# A nanobody against a rhodanese domain-containing protein

The target, a rhodanese domain-containing protein from an Acidimicrobiia bacterium (possibly one domain of it): MLSEARGRIPRWSPTEAREAQQNGAILIDARDSGDIEREGSIPGSVVIPLSVLEWRIDPTSPFKLDELVDSAGPLIVVCNDGYSSSLAAARLRELGRFDAGDLIGGFRAWKLDGLPVD

The starting nanobody: QVQLVESGGGLAQAGGSLRLSCAASGRNFEAYLTAWFRQPPGKEREFVAAGNWSGSRTYYADSVKGRFTISRDNAKNTVYLQMNSLKPEDTAVYYCAALPWGRGFDANSVAYWGQGTQVTVSS

Residues were numbered sequentially along each chain, not by an antibody scheme. All structures and binding changes were computational predictions, not laboratory measurements.

The site was made mostly of target loops. The binder's CDR1 lay along the target's Pro10, Arg11 and Trp12, with salt bridges to its helical residues Glu16 and Arg93. CDR2 met the target backbone at Asp70 and Ser71, while CDR3 covered target Ala72 to Pro74 and reached Asn23. The binder's framework residue Asn74 rested on target Phe98.

1. A31F replaced the binder's Ala31, in CDR1, whose methyl group lay against target Trp12 and Pro74. With this mutation, the predicted hold on the target loosened. The mutant could not be placed with confidence, and a phenyl ring was probably too large for the space. The starting sequence remained the working design.

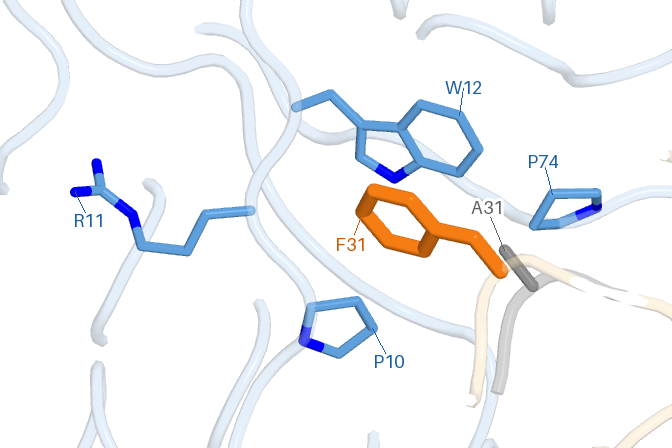
A31F near target Pro10, Trp12 and Pro74, with the old side chain in gray, the new one in orange and target residues in blue. Only one of the repeated predictions is pictured each time, with dashes for its possible hydrogen bonds; only those that persist from model to model count as bonds in the text.

2. R57K exchanged one positive side chain for another in CDR2, where Arg57 hydrogen-bonded to the backbone of target Asp70 and leaned on Ala72. The mutant was predicted to hold the target about as firmly as before. Lysine made the same contacts, suggesting that either long chain with a hydrogen-bond donor at its tip would serve. The mutation was not carried forward.

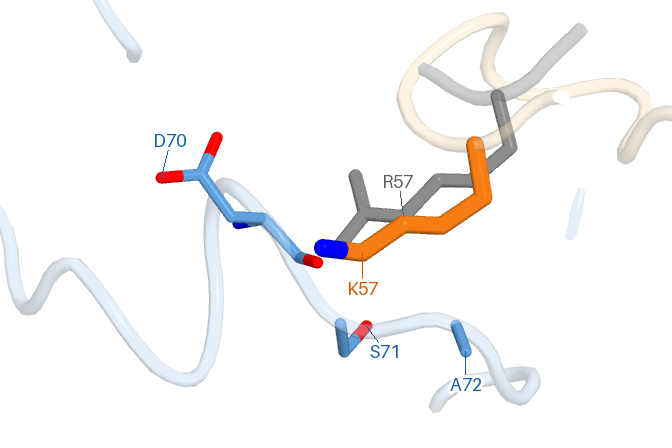
R57K beside target Asp70, Ser71 and Ala72.

3. W101I removed the CDR3 indole that lay across target Ala72, Gly73 and Pro74. Set against the working design, the mutant's computed binding was superior. Ile101 touched only Ala72. In CDR1, Asn28 shifted from target Pro10 to Trp12, and Ala31 lost touch with Pro74. These contacts did not readily explain the gain. The mutant became the working design.

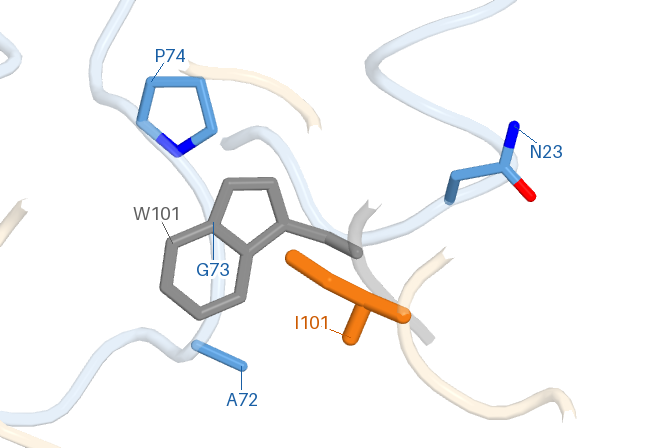
W101I with target Asn23, Ala72, Gly73 and Pro74.

4. N28S shortened a CDR1 residue that now rested on target Trp12 and hydrogen-bonded to Glu16. The prediction put this mutant far behind the working design, with no reliable bound arrangement. Serine could still form hydrogen bonds, but probably lacked the reach and shape of the asparagine amide. Asn28 was kept.

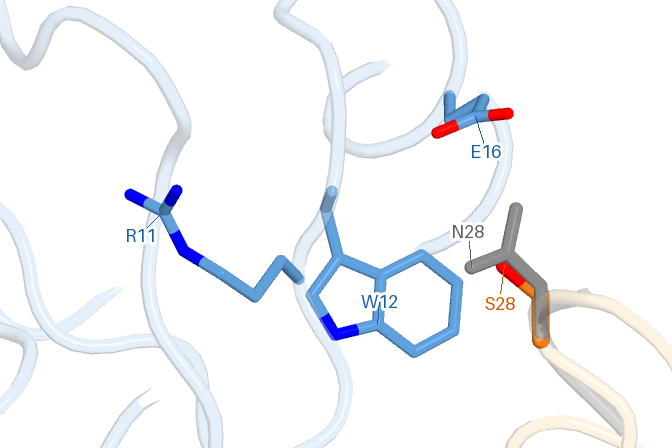
N28S near target Arg11, Trp12 and Glu16, with the mutant laid onto the earlier design's pose.

5. R57K + I101W + G102Y altered CDR2 and CDR3 together. Arg57 had contacted target Asp70 and Ala72, Ile101 had touched Ala72, and Gly102 had no lasting partner. The modelled hold tightened greatly. Lys57 kept the arginine's contacts, and Tyr102 settled against target Asn23. The restored Trp101 spread over Trp12, Ala20, Asn23, Ala25 and Ala72 to Pro74, and hydrogen-bonded to the Asn23 backbone. In CDR1, Asn28 returned to target Pro10, Ala31 regained Pro74, and Glu30 met Phe98. The binder lost hydrogen bonds from Asn52 to the Ala72 backbone and from Arg103 to Asn23. Tyrosine, less flexible than glycine, may have shaped the loop so that the indole fitted better than it originally had, although no mutant isolated that effect. All three mutations entered the working design.

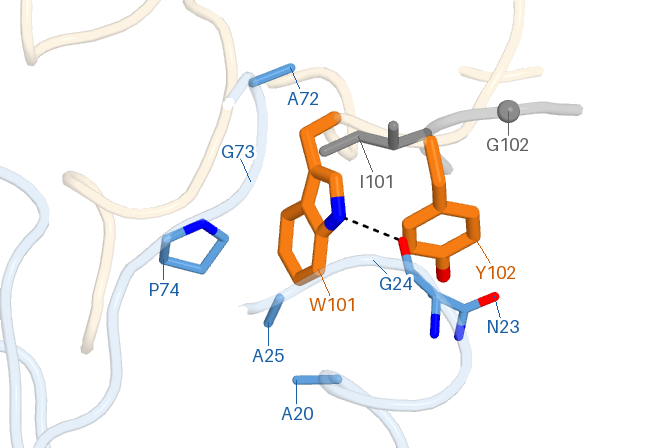
I101W + G102Y with target Ala20, Asn23, Ala25 and Ala72 to Pro74.

6. R27G + S54R + Y102F changed a residue in each CDR. Arg27 had formed a salt bridge with target Glu16 and a hydrogen bond to the Arg11 backbone, Ser54 had lain against Arg97, and Tyr102 against Asn23. The mutant was predicted to hold the target much less firmly, and its position was uncertain. Glycine could not supply the salt bridge, and Arg54 would have brought like charge toward target Arg97, but the causes could not be separated. The working design stood.

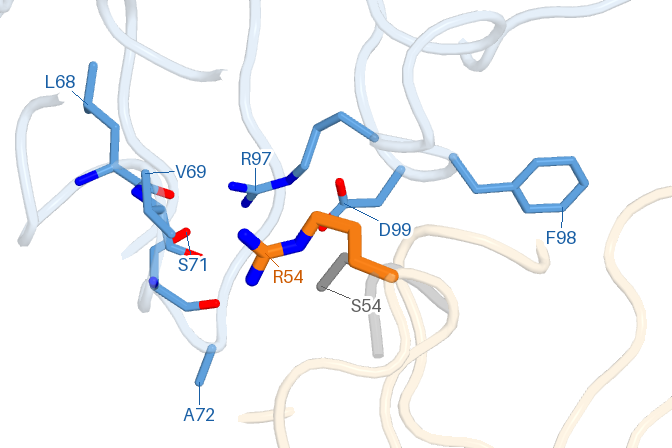
S54R near target Ser71, Arg97, Phe98 and Asp99, with the mutant laid onto the earlier design's pose.

7. R27P + W101R + Y102W replaced the arginine paired with target Glu16 and Arg11, the indole lying between target Trp12, Asn23 and Pro74, and the tyrosine on Asn23. Predicted binding was far inferior to that of the working design, and no dependable complex emerged. Proline removed the charge at 27, while arginine put one on a largely nonpolar patch. Either could have been costly, as could the larger ring at 102. None of the mutations was retained.

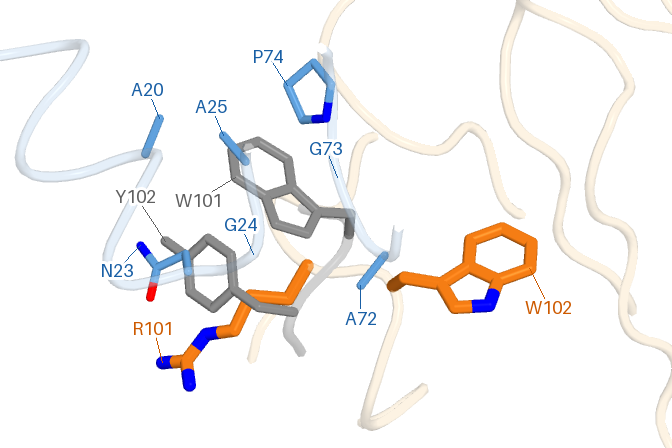
W101R + Y102W near target Ala20, Asn23 and Ala72 to Pro74.

8. A31N put an amide in place of the methyl group touching target Trp12 and Pro74. If tested, this mutant would be expected to finish far behind the working design. Asn31 contacted target Pro10 and Trp12 but not Pro74. The binder's Ser54 left Arg97 and hydrogen-bonded to the backbone of Gly96 and Phe98, while Glu30 lost Pro10 and Lys57 lost Ala72. The likely cost was a polar group lodged among nonpolar rings without a hydrogen-bond partner. Ala31 stayed.

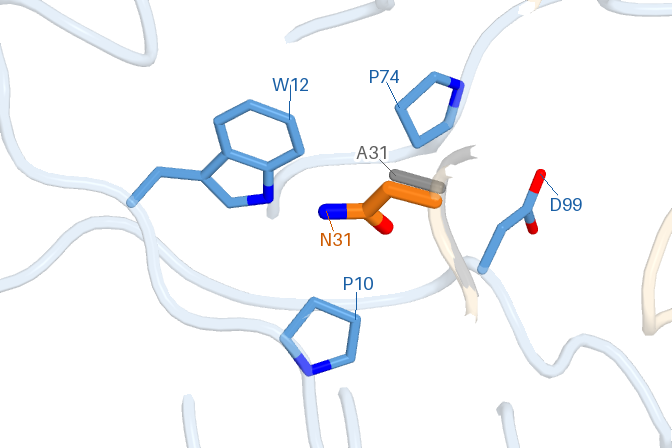
A31N among target Pro10, Trp12, Pro74 and Asp99.

9. E30Q neutralized the CDR1 glutamate that lay against target Pro10 and Phe98 and formed a salt bridge with Arg93. The predicted hold was essentially unchanged. Gln30 remained on Pro10 and, having lost the other contacts, hydrogen-bonded to the backbone of target Arg8. The new bond may have offset the loss, so the negative charge appeared dispensable. The working design kept Glu30.

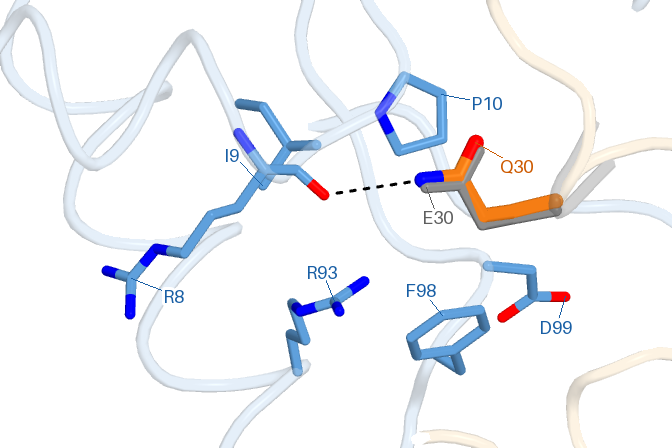
E30Q with target Arg8, Pro10, Arg93 and Phe98.

10. E30W + W53F + Y102H replaced the same glutamate, the CDR2 tryptophan resting on target Phe98, and the tyrosine on target Asn23. In the prediction, the binder held the target far less firmly and found no convincing placement. Since glutamine had been tolerated at 30, lost charge alone was an unlikely cause. Crowding by Trp30 or poorer coverage by the smaller rings at 53 and 102 was more plausible. The mutant was set aside.

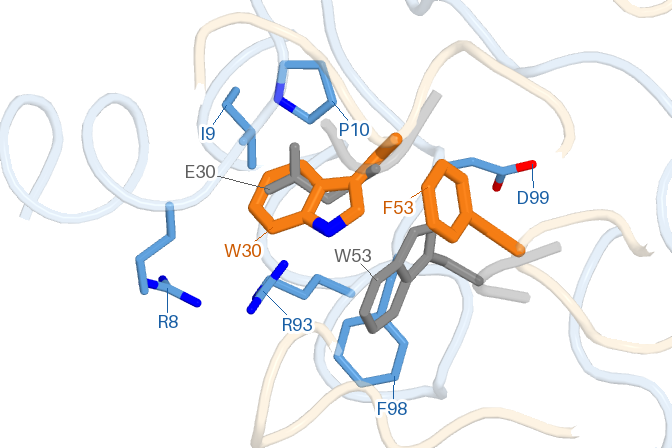
E30W + W53F near target Arg8, Pro10, Arg93 and Phe98.

11. N28Y + A31W + N52A brought two large rings into CDR1 and trimmed a CDR2 side chain. Asn28 had touched target Pro10 and hydrogen-bonded to the Arg11 backbone, Ala31 had met Trp12 and Pro74, and Asn52 had only grazed Ser71 and Ala72. Compared with the working design, computed binding was far inferior, with no trustworthy bound structure. Crowding at 31 would fit the earlier phenylalanine result, though the other mutations may have contributed. The working design was unaltered.

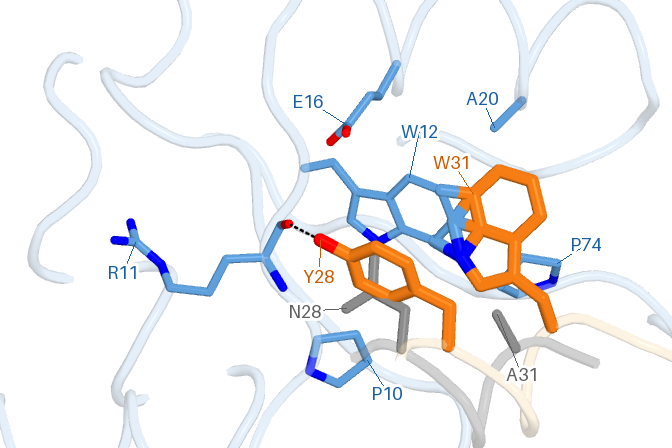
N28Y + A31W near target Pro10, Arg11, Trp12 and Pro74.

12. A31V added two methyl groups to the side chain facing target Trp12 and Pro74. The prediction placed this mutant ahead of the working design. Val31 kept both contacts and also reached target Pro10, apparently filling a small nonpolar hollow. The binder's Ser54 again traded Arg97 for backbone hydrogen bonds to Gly96 and Phe98, but this had also happened with A31N and so was unlikely to explain the gain alone. Lys57 left target Ala72 and bonded to the Ser71 backbone, and Glu30 lost Phe98. Val31 joined the working design.

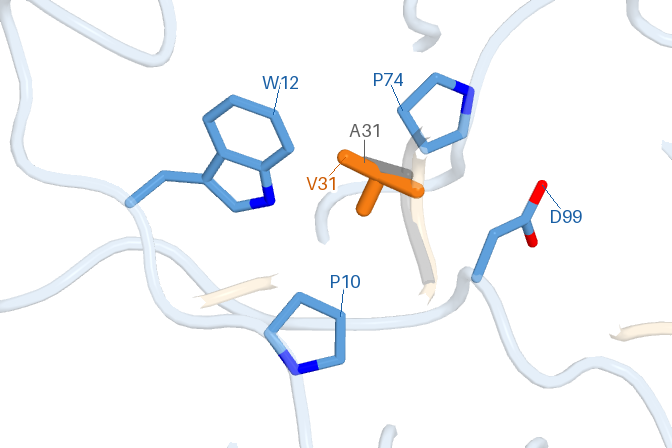
A31V among target Pro10, Trp12, Pro74 and Asp99.

13. E30H + V31K + W101M altered the glutamate on target Pro10 and Arg93, the valine among Pro10, Trp12 and Pro74, and the indole spanning Trp12, Asn23 and Pro74. The predicted hold loosened sharply, and the binder's location became uncertain. Lysine probably forced a long, charged chain into the hollow, and methionine lacked the indole's flat face, but no mutation could be blamed individually. None was kept.

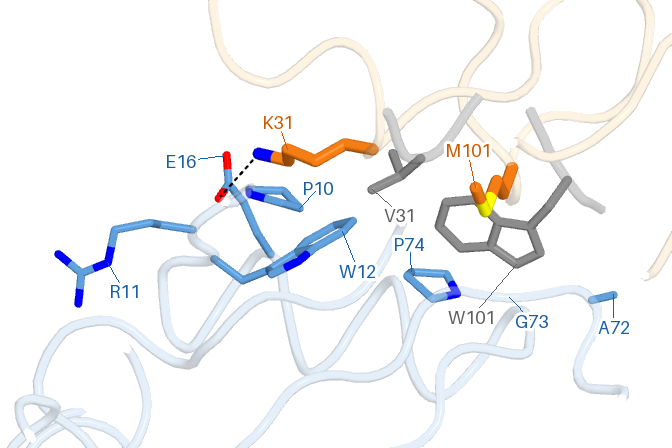
V31K + W101M near target Pro10, Trp12 and Ala72 to Pro74.

14. N28Y + K57R + Y102F replaced Asn28, which contacted target Pro10 and the Arg11 backbone, Lys57, bonded to the Ser71 backbone, and Tyr102, on Asn23. The binder was modelled as holding the target much less firmly. Arg57 resumed its contacts with target Asp70 and Ala72, and Phe102 still covered Asn23. Tyr28 touched Pro10 but lost the backbone hydrogen bond. Nearby, the binder's Arg27 lost both Arg11 and Glu16, and Glu30 lost Pro10. This pattern suggested that the tyrosine had displaced CDR1, although a cost from Y102F could not be excluded. The working design remained in place.

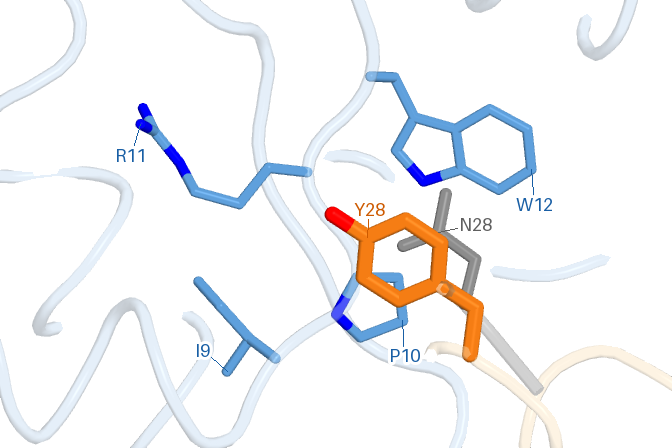
N28Y beside target Ile9, Pro10, Arg11 and Trp12.

15. W101T substituted a small, polar side chain for the indole that covered target Trp12, Ala20, Asn23 and Ala72 to Pro74 and hydrogen-bonded to the Asn23 backbone. Against the working design, predicted binding was far inferior, and no credible complex was obtained. Threonine probably left this nonpolar surface uncovered. Size alone was not the rule, since the hydrophobic isoleucine had outdone tryptophan while residue 102 was glycine. Trp101 was retained.

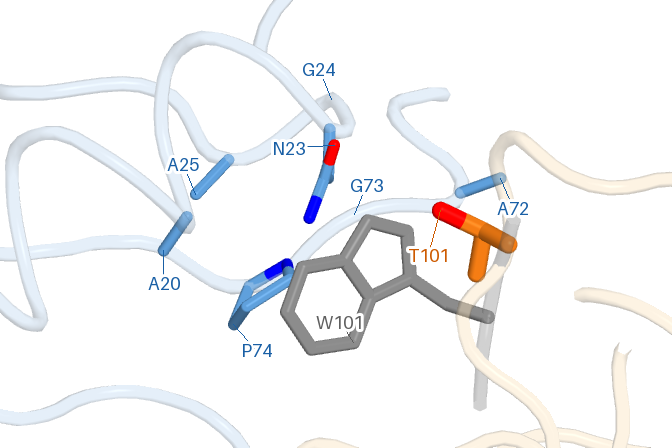
W101T near target Ala20, Asn23 and Ala72 to Pro74.

The best design overall was mutant 12, which differed from the start by A31V + R57K + G102Y. Its predicted binding was far better than the starting nanobody's, and its interface was modelled with confidence.

Its sequence: QVQLVESGGGLAQAGGSLRLSCAASGRNFEVYLTAWFRQPPGKEREFVAAGNWSGSKTYYADSVKGRFTISRDNAKNTVYLQMNSLKPEDTAVYYCAALPWYRGFDANSVAYWGQGTQVTVSS

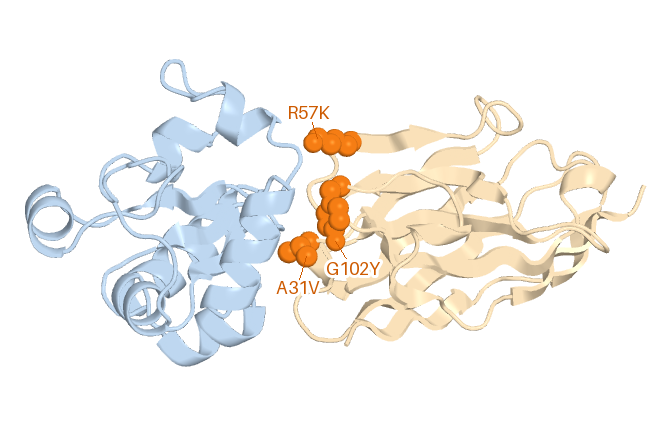
The final complex, with the target in pale blue, the binder in pale orange and the side chains that differ from the start as orange spheres.

The predictions favored a binder anchored by CDR1 and CDR3. At position 31 they preferred a compact hydrophobic side chain, valine over alanine, among target Pro10, Trp12 and Pro74. At 101 and 102 they favored tryptophan and tyrosine together, covering the surface from Pro74 to Asn23. Asn28 supplied an amide for hydrogen bonding near target Arg11, and Arg27 a positive charge for Glu16, although Arg27 was only ever changed in combination. The edges were more permissive, accepting glutamate or glutamine at 30 and arginine or lysine at 57, while Ser54 bonded to the target backbone at Gly96 and Phe98. The predictions argued against aromatic or polar residues at 31, serine at 28 and threonine at 101. Less certainly, they also disfavored a bulky ring at 28, a charge at 101 and the loss of Arg27.